# Nanobody variants against translation initiation factor 1A

The target was translation initiation factor 1A from *Nitrosarchaeum koreense* MY1.

Target sequence: MPEEGEMFGRVLKMLGGENVMVKCTDGVTRRGRIRGKLKRRVWIRDNDIVIIAPWDFNEAERGDIVWRFTLPQVEWLKDNNHIAKDF

Starting nanobody, numbered sequentially along the chain: QVQLVESGGGLVQAGDSLRLSCAASGLISSILAEGWFRQAPGREREFVASIIIIIGRTYGTDSVKGRFAISRDNAKNTMYLQMNSLKPEDTAVYYCAASQYLNIRKGVDYWGQGTQVTVSS

Predicted starting complex, target first:
Amino acid sequence: MPEEGEMFGRVLKMLGGENVMVKCTDGVTRRGRIRGKLKRRVWIRDNDIVIIAPWDFNEAERGDIVWRFTLPQVEWLKDNNHIAKDF
Amino acid sequence: QVQLVESGGGLVQAGDSLRLSCAASGLISSILAEGWFRQAPGREREFVASIIIIIGRTYGTDSVKGRFAISRDNAKNTMYLQMNSLKPEDTAVYYCAASQYLNIRKGVDYWGQGTQVTVSS
Repeated sequence: MPEEGEMFGRVLKMLGGENVMVKCTDGVTRRGRIRGKLKRRVWIRDNDIVIIAPWDFNEAERGDIVWRFTLPQVEWLKDNNHIAKDF
Repeated sequence: QVQLVESGGGLVQAGDSLRLSCAASGLISSILAEGWFRQAPGREREFVASIIIIIGRTYGTDSVKGRFAISRDNAKNTMYLQMNSLKPEDTAVYYCAASQYLNIRKGVDYWGQGTQVTVSS
């Protein structure tokens, strides 16, 4: 499913119930829901870099977490200017 | 700069399969996503499928879902579009595309020259 609003985000904290607070690259902080398939494959922690897909409704407040980058992947993104080095 | 060269187009019969290739060269690290768009005569260029290069996550438009599959060989910097169960409606020029954005539909930075796919009844 292509998500037109997908963007990078940084996990600020775990909220419980498979929810996280995410600072997104558009400057908005959203409640991100970790999809079940992703949760079984990766461990999401504070300061992880993710892809968040805002919901069609409440797009400024909520979204789904669709990917978590590994540390080498985050370093590559920063080195190649795809996200800010201080993100 | 990134250069994109498509190949694999041709004339086929309805129900046939065809695989398109897109070889990328140049500064590959400057792009996040690659994909395929198509343009039929008299219609606007439309999104078909895309892939996020470093993670392999794929996207596809509903009209080709289940029939087309996008993939990428990152070692060869070559992207593929496997097109199965082709229909006359799939007749178009297919373009390889590359983008600095996660969502390639936000903006395409590089286009290929296009390859013609014609599906006859």

Every structure and every gain, loss or tie described here was computed rather than measured.

## Isoleucine 54 to valine

The binder's Ile54, in CDR2, packed against the target's helical Trp76. With valine there, the binder was predicted to bind far worse, and the starting design remained the current lead.

Val54 touched the target's Trp76 and Gln73, but the binder's Arg57 lost its salt bridge to Glu6, and CDR3 contacts with Glu4 were disturbed. The shorter side chain may have shifted how the binder sat.

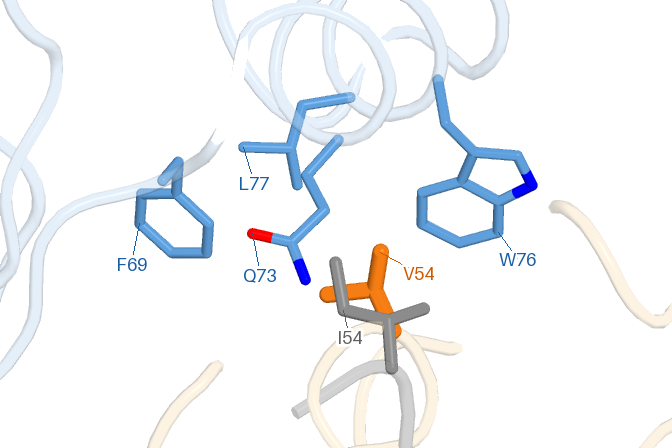
Isoleucine 54 to valine near the target's Gln73 and Trp76, with the old side chain gray, the new one orange and target residues blue. Dashes in these pictures mark polar contacts in a single prediction; the text follows the consensus of the predictions, so the two can differ.

## Serine 29 to asparagine and glutamine 100 to lysine

Ser29 in CDR1 hydrogen-bonded to the target's Asn80 and, through backbone, to His82, which Gln100 in CDR3 only grazed. The pair of edits enhanced predicted binding, and this variant became the current lead.

Asn29 kept the backbone bond and packed against the target's Trp76 and Asn80, while Lys100 stayed peripheral. The added packing may have helped, but neither edit was tested alone.

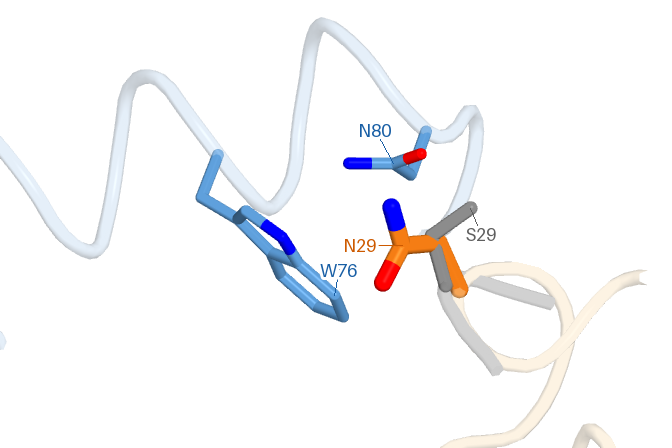
Serine 29 to asparagine, with the target's Trp76 and Asn80.

## Arginine 57 to glycine

Arg57 in CDR2 formed a salt bridge with the target's Glu6 and lay against Val66. Once glycine was introduced, the modelled interaction weakened sharply, and the edit was dropped.

No reliable pose emerged. Glycine offers neither charge nor side-chain packing, and either loss could have mattered.

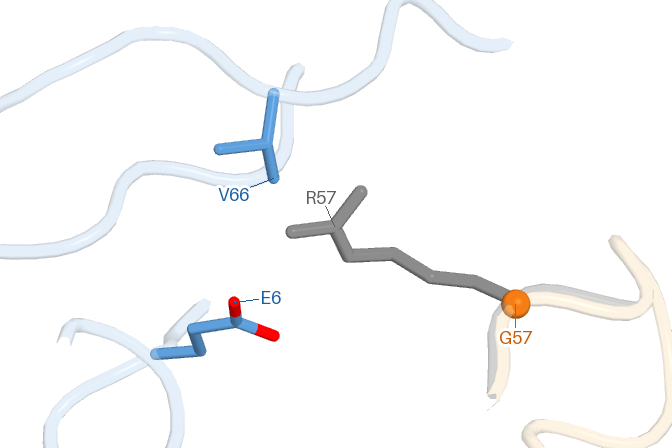
Arginine 57 to glycine, overlaid on the earlier pose, with the target's Glu6 and Val66.

## Leucine 32 to phenylalanine and tyrosine 59 to arginine

Leu32 in CDR1 rested on the target's Phe8 and His82, while Tyr59 in CDR2 contacted Glu3 and hydrogen-bonded to Glu6. This variant fell far short of the current lead in predicted binding and was set aside.

Its placement was uncertain. Phenylalanine may have crowded the site, or arginine may have been a poor substitute for the tyrosine ring despite the acidic neighbors.

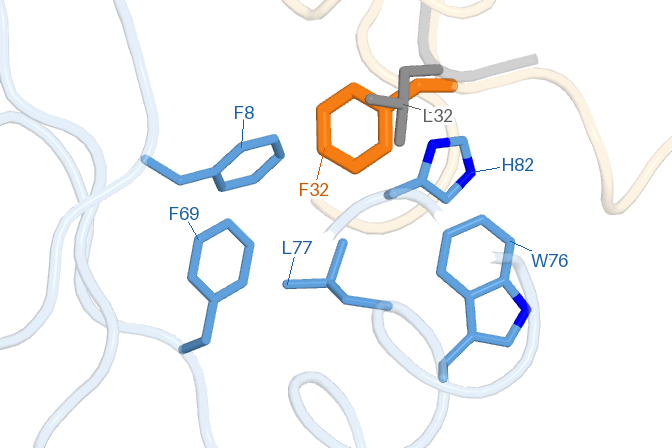
Leucine 32 to phenylalanine, with the target's Phe8, Trp76 and His82.

## Asparagine 29 to leucine and isoleucine 55 to tryptophan

Asn29 lay against the target's Trp76 and Asn80, and Ile55 in CDR2 against Trp67 and Phe69. These edits were expected to render the binder far less potent at binding, and neither was kept.

The complex could not be modelled with confidence. Lost polarity at 29 or excess bulk at 55 could have been responsible.

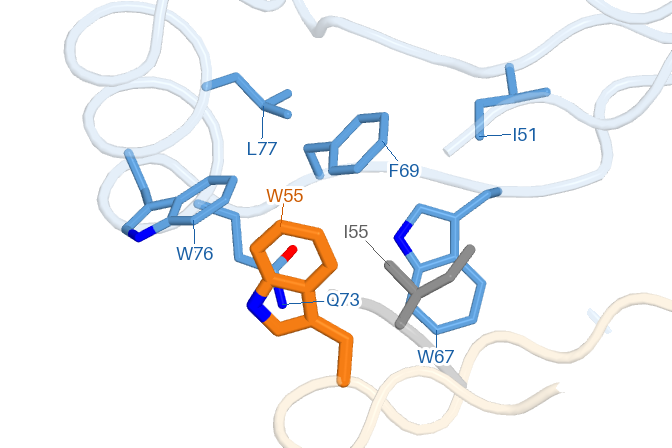
Isoleucine 55 to tryptophan, with the target's Trp67 and Phe69.

## Isoleucine 54 to phenylalanine

In the current lead, Ile54 touched the target's Gln73 and Trp76. Phenylalanine amounted to a large downgrade in predicted binding, so isoleucine stayed.

Phe54 retained Gln73 but lost Trp76. With both smaller and larger hydrophobic residues faring badly, the site appeared to select for shape.

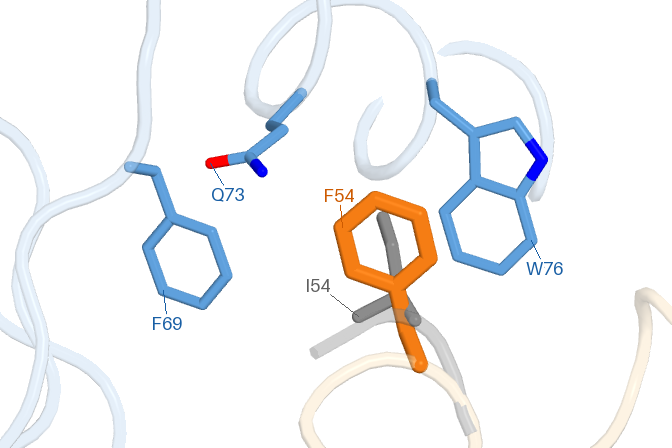
Isoleucine 54 to phenylalanine, with the target's Phe69, Gln73 and Trp76.

## Arginine 57 to methionine and lysine 106 to valine

Arg57 paired with the target's Glu6 and packed on Val66, while Lys106 in CDR3 brushed Glu4. With both replaced, the binder was predicted to bind far worse, and the current lead stood.

No dependable pose was found. Methionine keeps length without charge, so the result was consistent with a need for the salt bridge, although losing Lys106 may also have contributed.

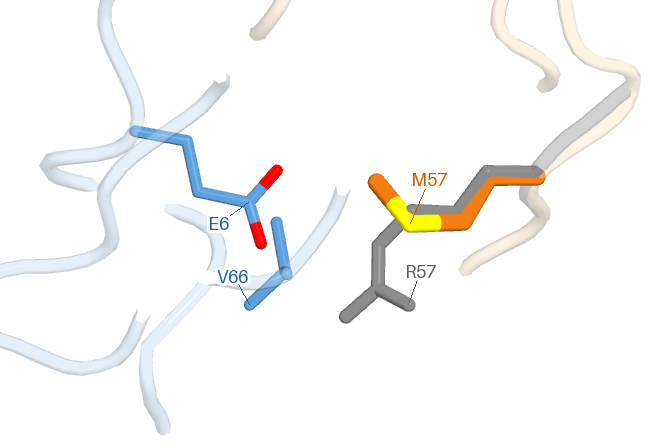
Arginine 57 to methionine, overlaid on the earlier pose, with the target's Glu6 and Val66.

## Isoleucine 54 to threonine

Ile54, seated against the target's Gln73 and Trp76, was exchanged for another beta-branched residue. Computed binding was greatly diminished, and the edit was discarded.

The binder had no well-defined placement. Threonine is shorter and more polar, and probably could not reproduce isoleucine's fit against the helix.

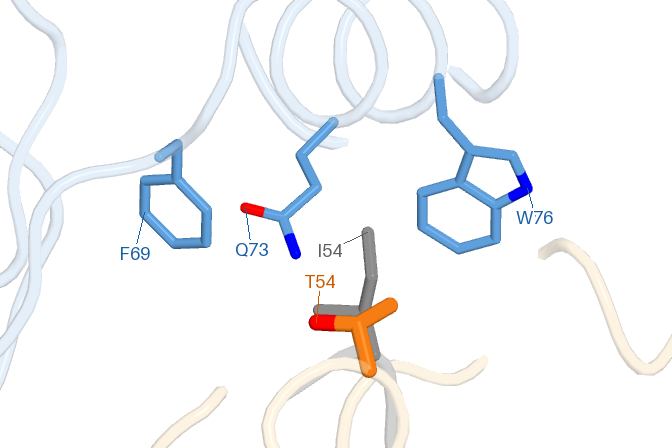
Isoleucine 54 to threonine, overlaid on the earlier pose, with the target's Gln73 and Trp76.

## Leucine 32 to isoleucine and leucine 102 to methionine

Leu32 touched the target's Phe8 and His82, and Leu102 in CDR3 covered the strand residues Met7, Phe8 and Ile51. Once these edits were introduced, the predicted interaction weakened, and both leucines were retained.

The new residues kept those partners, and Met102 also reached the target's Glu6. The binder's Ile54 traded Gln73 for Phe69 and Leu77. These contacts did not explain the decline.

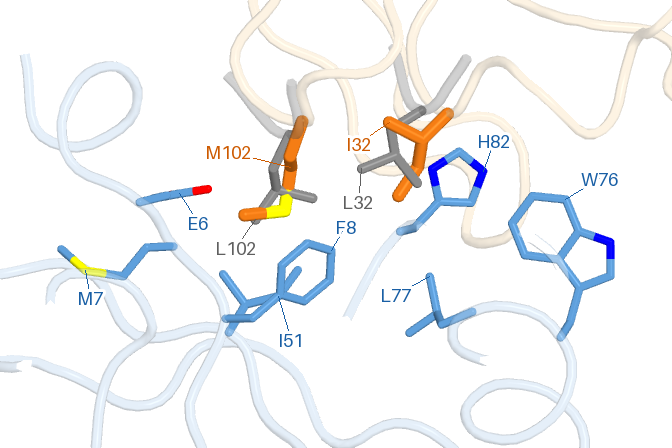
Leucine 32 to isoleucine and leucine 102 to methionine, with the target's Met7, Phe8, Ile51 and His82.

## Asparagine 29 to threonine

Asn29 packed against the target's Trp76 and Asn80, with a backbone hydrogen bond to His82. The threonine variant roughly matched the current lead in predicted binding and did not replace it.

Thr29 preserved these contacts and added a hydrogen bond to Asn80. Either small, neutral polar residue seemed to suit the position.

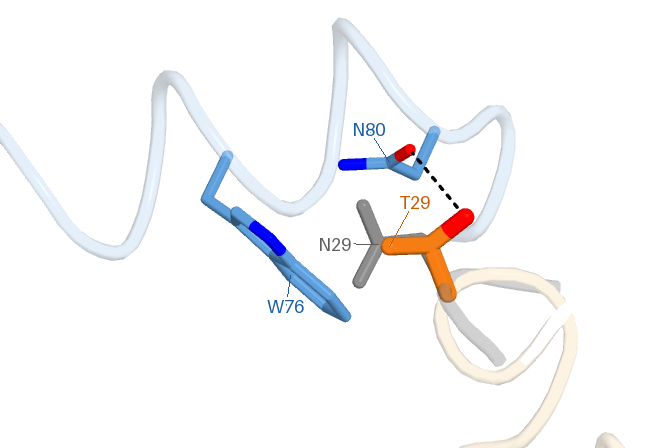
Asparagine 29 to threonine, with the target's Trp76 and Asn80.

## Serine 50 to alanine

Ser50 in CDR2 had no consistent contact with the target. Alanine was expected to leave the binder about equally potent at binding, and serine was kept.

Ala50 made no steady contact either. The binder's Tyr59 lost its hydrogen bond and packing with the target's Glu6, suggesting that those interactions were dispensable.

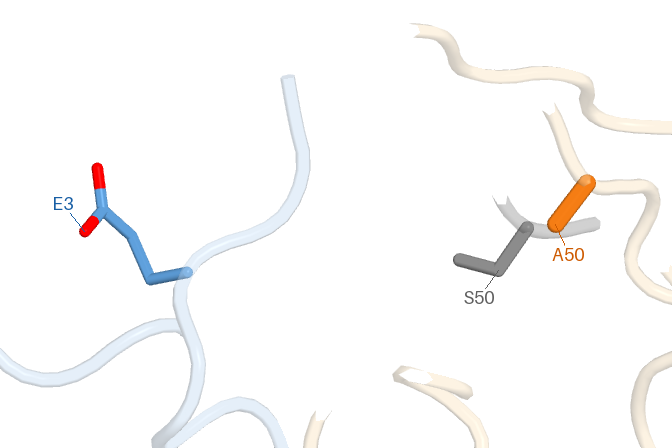
Serine 50 to alanine, with the target's Glu3.

## Serine 30 to threonine and isoleucine 52 to tryptophan

Ser30 in CDR1 lightly touched the target's His82, as Ile52 in CDR2 did Glu6 and Ile51. The combination was a large downgrade in modelled binding and was not carried forward.

Thr30 remained marginal, while Trp52 packed against Glu6 and Ile51. The large ring may have crowded the interface, though its effect was not isolated.

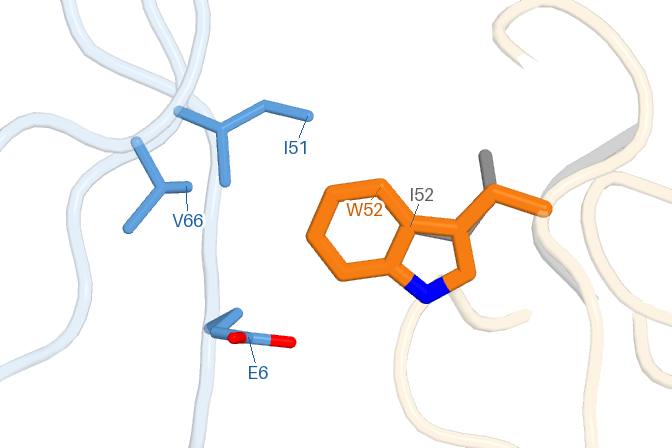
Isoleucine 52 to tryptophan, with the target's Glu6, Ile51 and Val66.

## Isoleucine 55 to asparagine

Ile55 lay against the target's Trp67 and Phe69. With asparagine in its place, the binder was predicted to bind worse, leaving the current lead unchanged.

Asn55 kept Trp67 but lost Phe69, and new contacts from the binder's Ile54 to Leu77 and Arg57 to Trp67 did not compensate. A polar amide was probably a poor match for this aromatic patch.

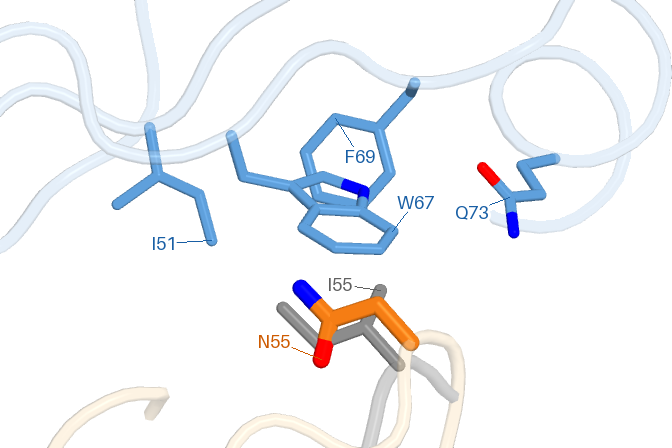
Isoleucine 55 to asparagine, with the target's Trp67 and Phe69.

## Asparagine 103 to valine

Asn103 in CDR3 packed against the target's Glu4 and hydrogen-bonded to its backbone. Valine enhanced predicted binding, and this variant became the current lead.

Val103 gave up the hydrogen bond but packed along the target's Glu3, Glu4 and Glu6. Glutamates have nonpolar stems, and covering them may have been worth more than an exposed hydrogen bond competing with water.

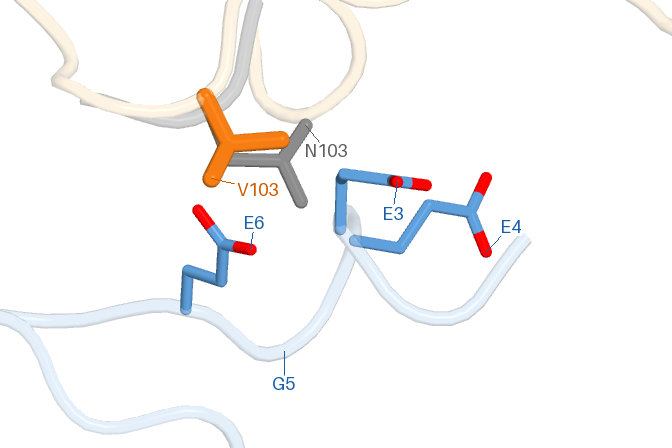
Asparagine 103 to valine, with the target's Glu3, Glu4 and Glu6.

## Isoleucine 31 to glutamine

Ile31 in CDR1 only skimmed the target's Trp76 and His82. Once glutamine was introduced, the computed interaction strengthened, and the variant took over as the current lead.

Gln31 was equally peripheral, and the binder's Val103 lost touch with the target's Glu3, so the contacts did not account for the gain. A polar residue may simply have suited this edge better.

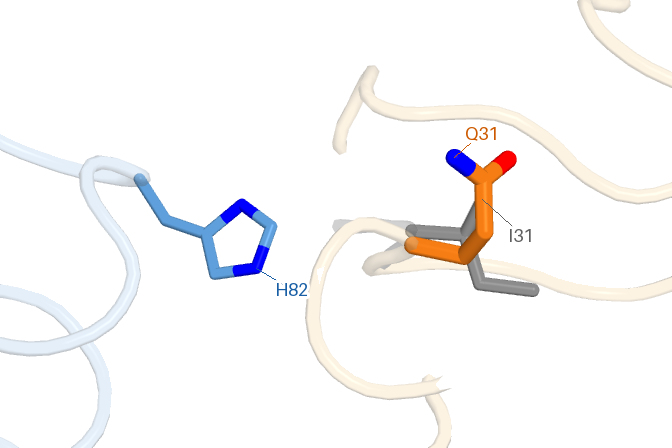
Isoleucine 31 to glutamine, with the target's His82.

## Asparagine 29 to aspartate

Asn29 still packed against the target's Trp76 and Asn80 and bonded through backbone to His82. The aspartate variant badly underperformed the current lead in predicted binding and was dropped.

It yielded no trustworthy pose. Aspartate is nearly the same shape as asparagine, so negative charge beside the target's helix was the likely problem.

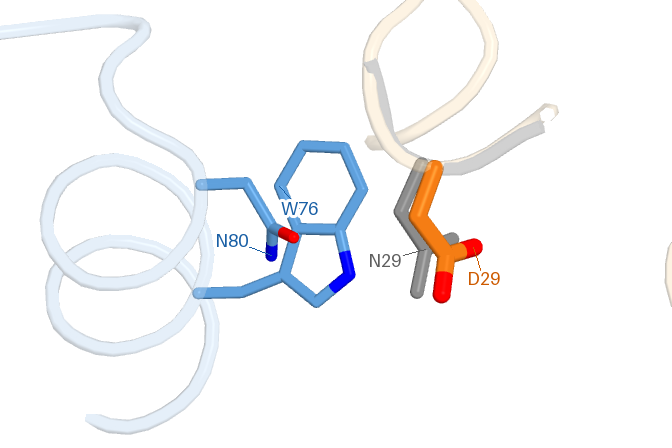
Asparagine 29 to aspartate, overlaid on the earlier pose, with the target's Trp76 and Asn80.

## Final design and the target's preferences

The best design carried serine 29 to asparagine, isoleucine 31 to glutamine, glutamine 100 to lysine and asparagine 103 to valine. It was predicted to bind far better than the starting nanobody, with a confidently modelled interface.

Final sequence: QVQLVESGGGLVQAGDSLRLSCAASGLINSQLAEGWFRQAPGREREFVASIIIIIGRTYGTDSVKGRFAISRDNAKNTMYLQMNSLKPEDTAVYYCAASKYLVIRKGVDYWGQGTQVTVSS

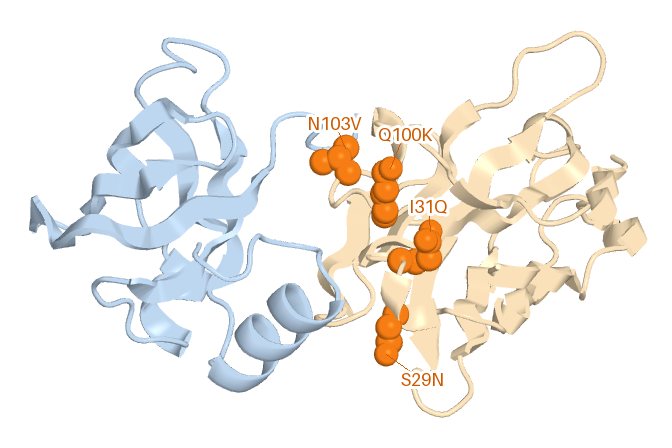
The final complex, with the target pale blue, the binder pale orange and side chains differing from the start as orange spheres.

The predictions favored closely fitted aliphatic side chains on the target's hydrophobic surface: binder Ile54 against Gln73 and Trp76, Ile55 against Trp67 and Phe69, Leu32 against Phe8 and His82, and Leu102 over Met7, Phe8 and Ile51. Position 54 tolerated none of the replacements tried.

At the target's acidic N-terminal stretch, they favored binder Arg57 paired with Glu6 and Val103 packed along Glu4 and Glu6. The binder's Arg105 kept a salt bridge to Glu4 and its framework Phe47 touched Pro2, though neither was tested. In CDR1, the preference was for a neutral polar residue at 29, asparagine or threonine, and glutamine over isoleucine at 31.

The predictions argued against negative charge at binder position 29, a polar amide at 55 and loss of arginine at 57. Large aromatics at 32, 52 and 55 also looked unfavorable, although each was tried only alongside another edit.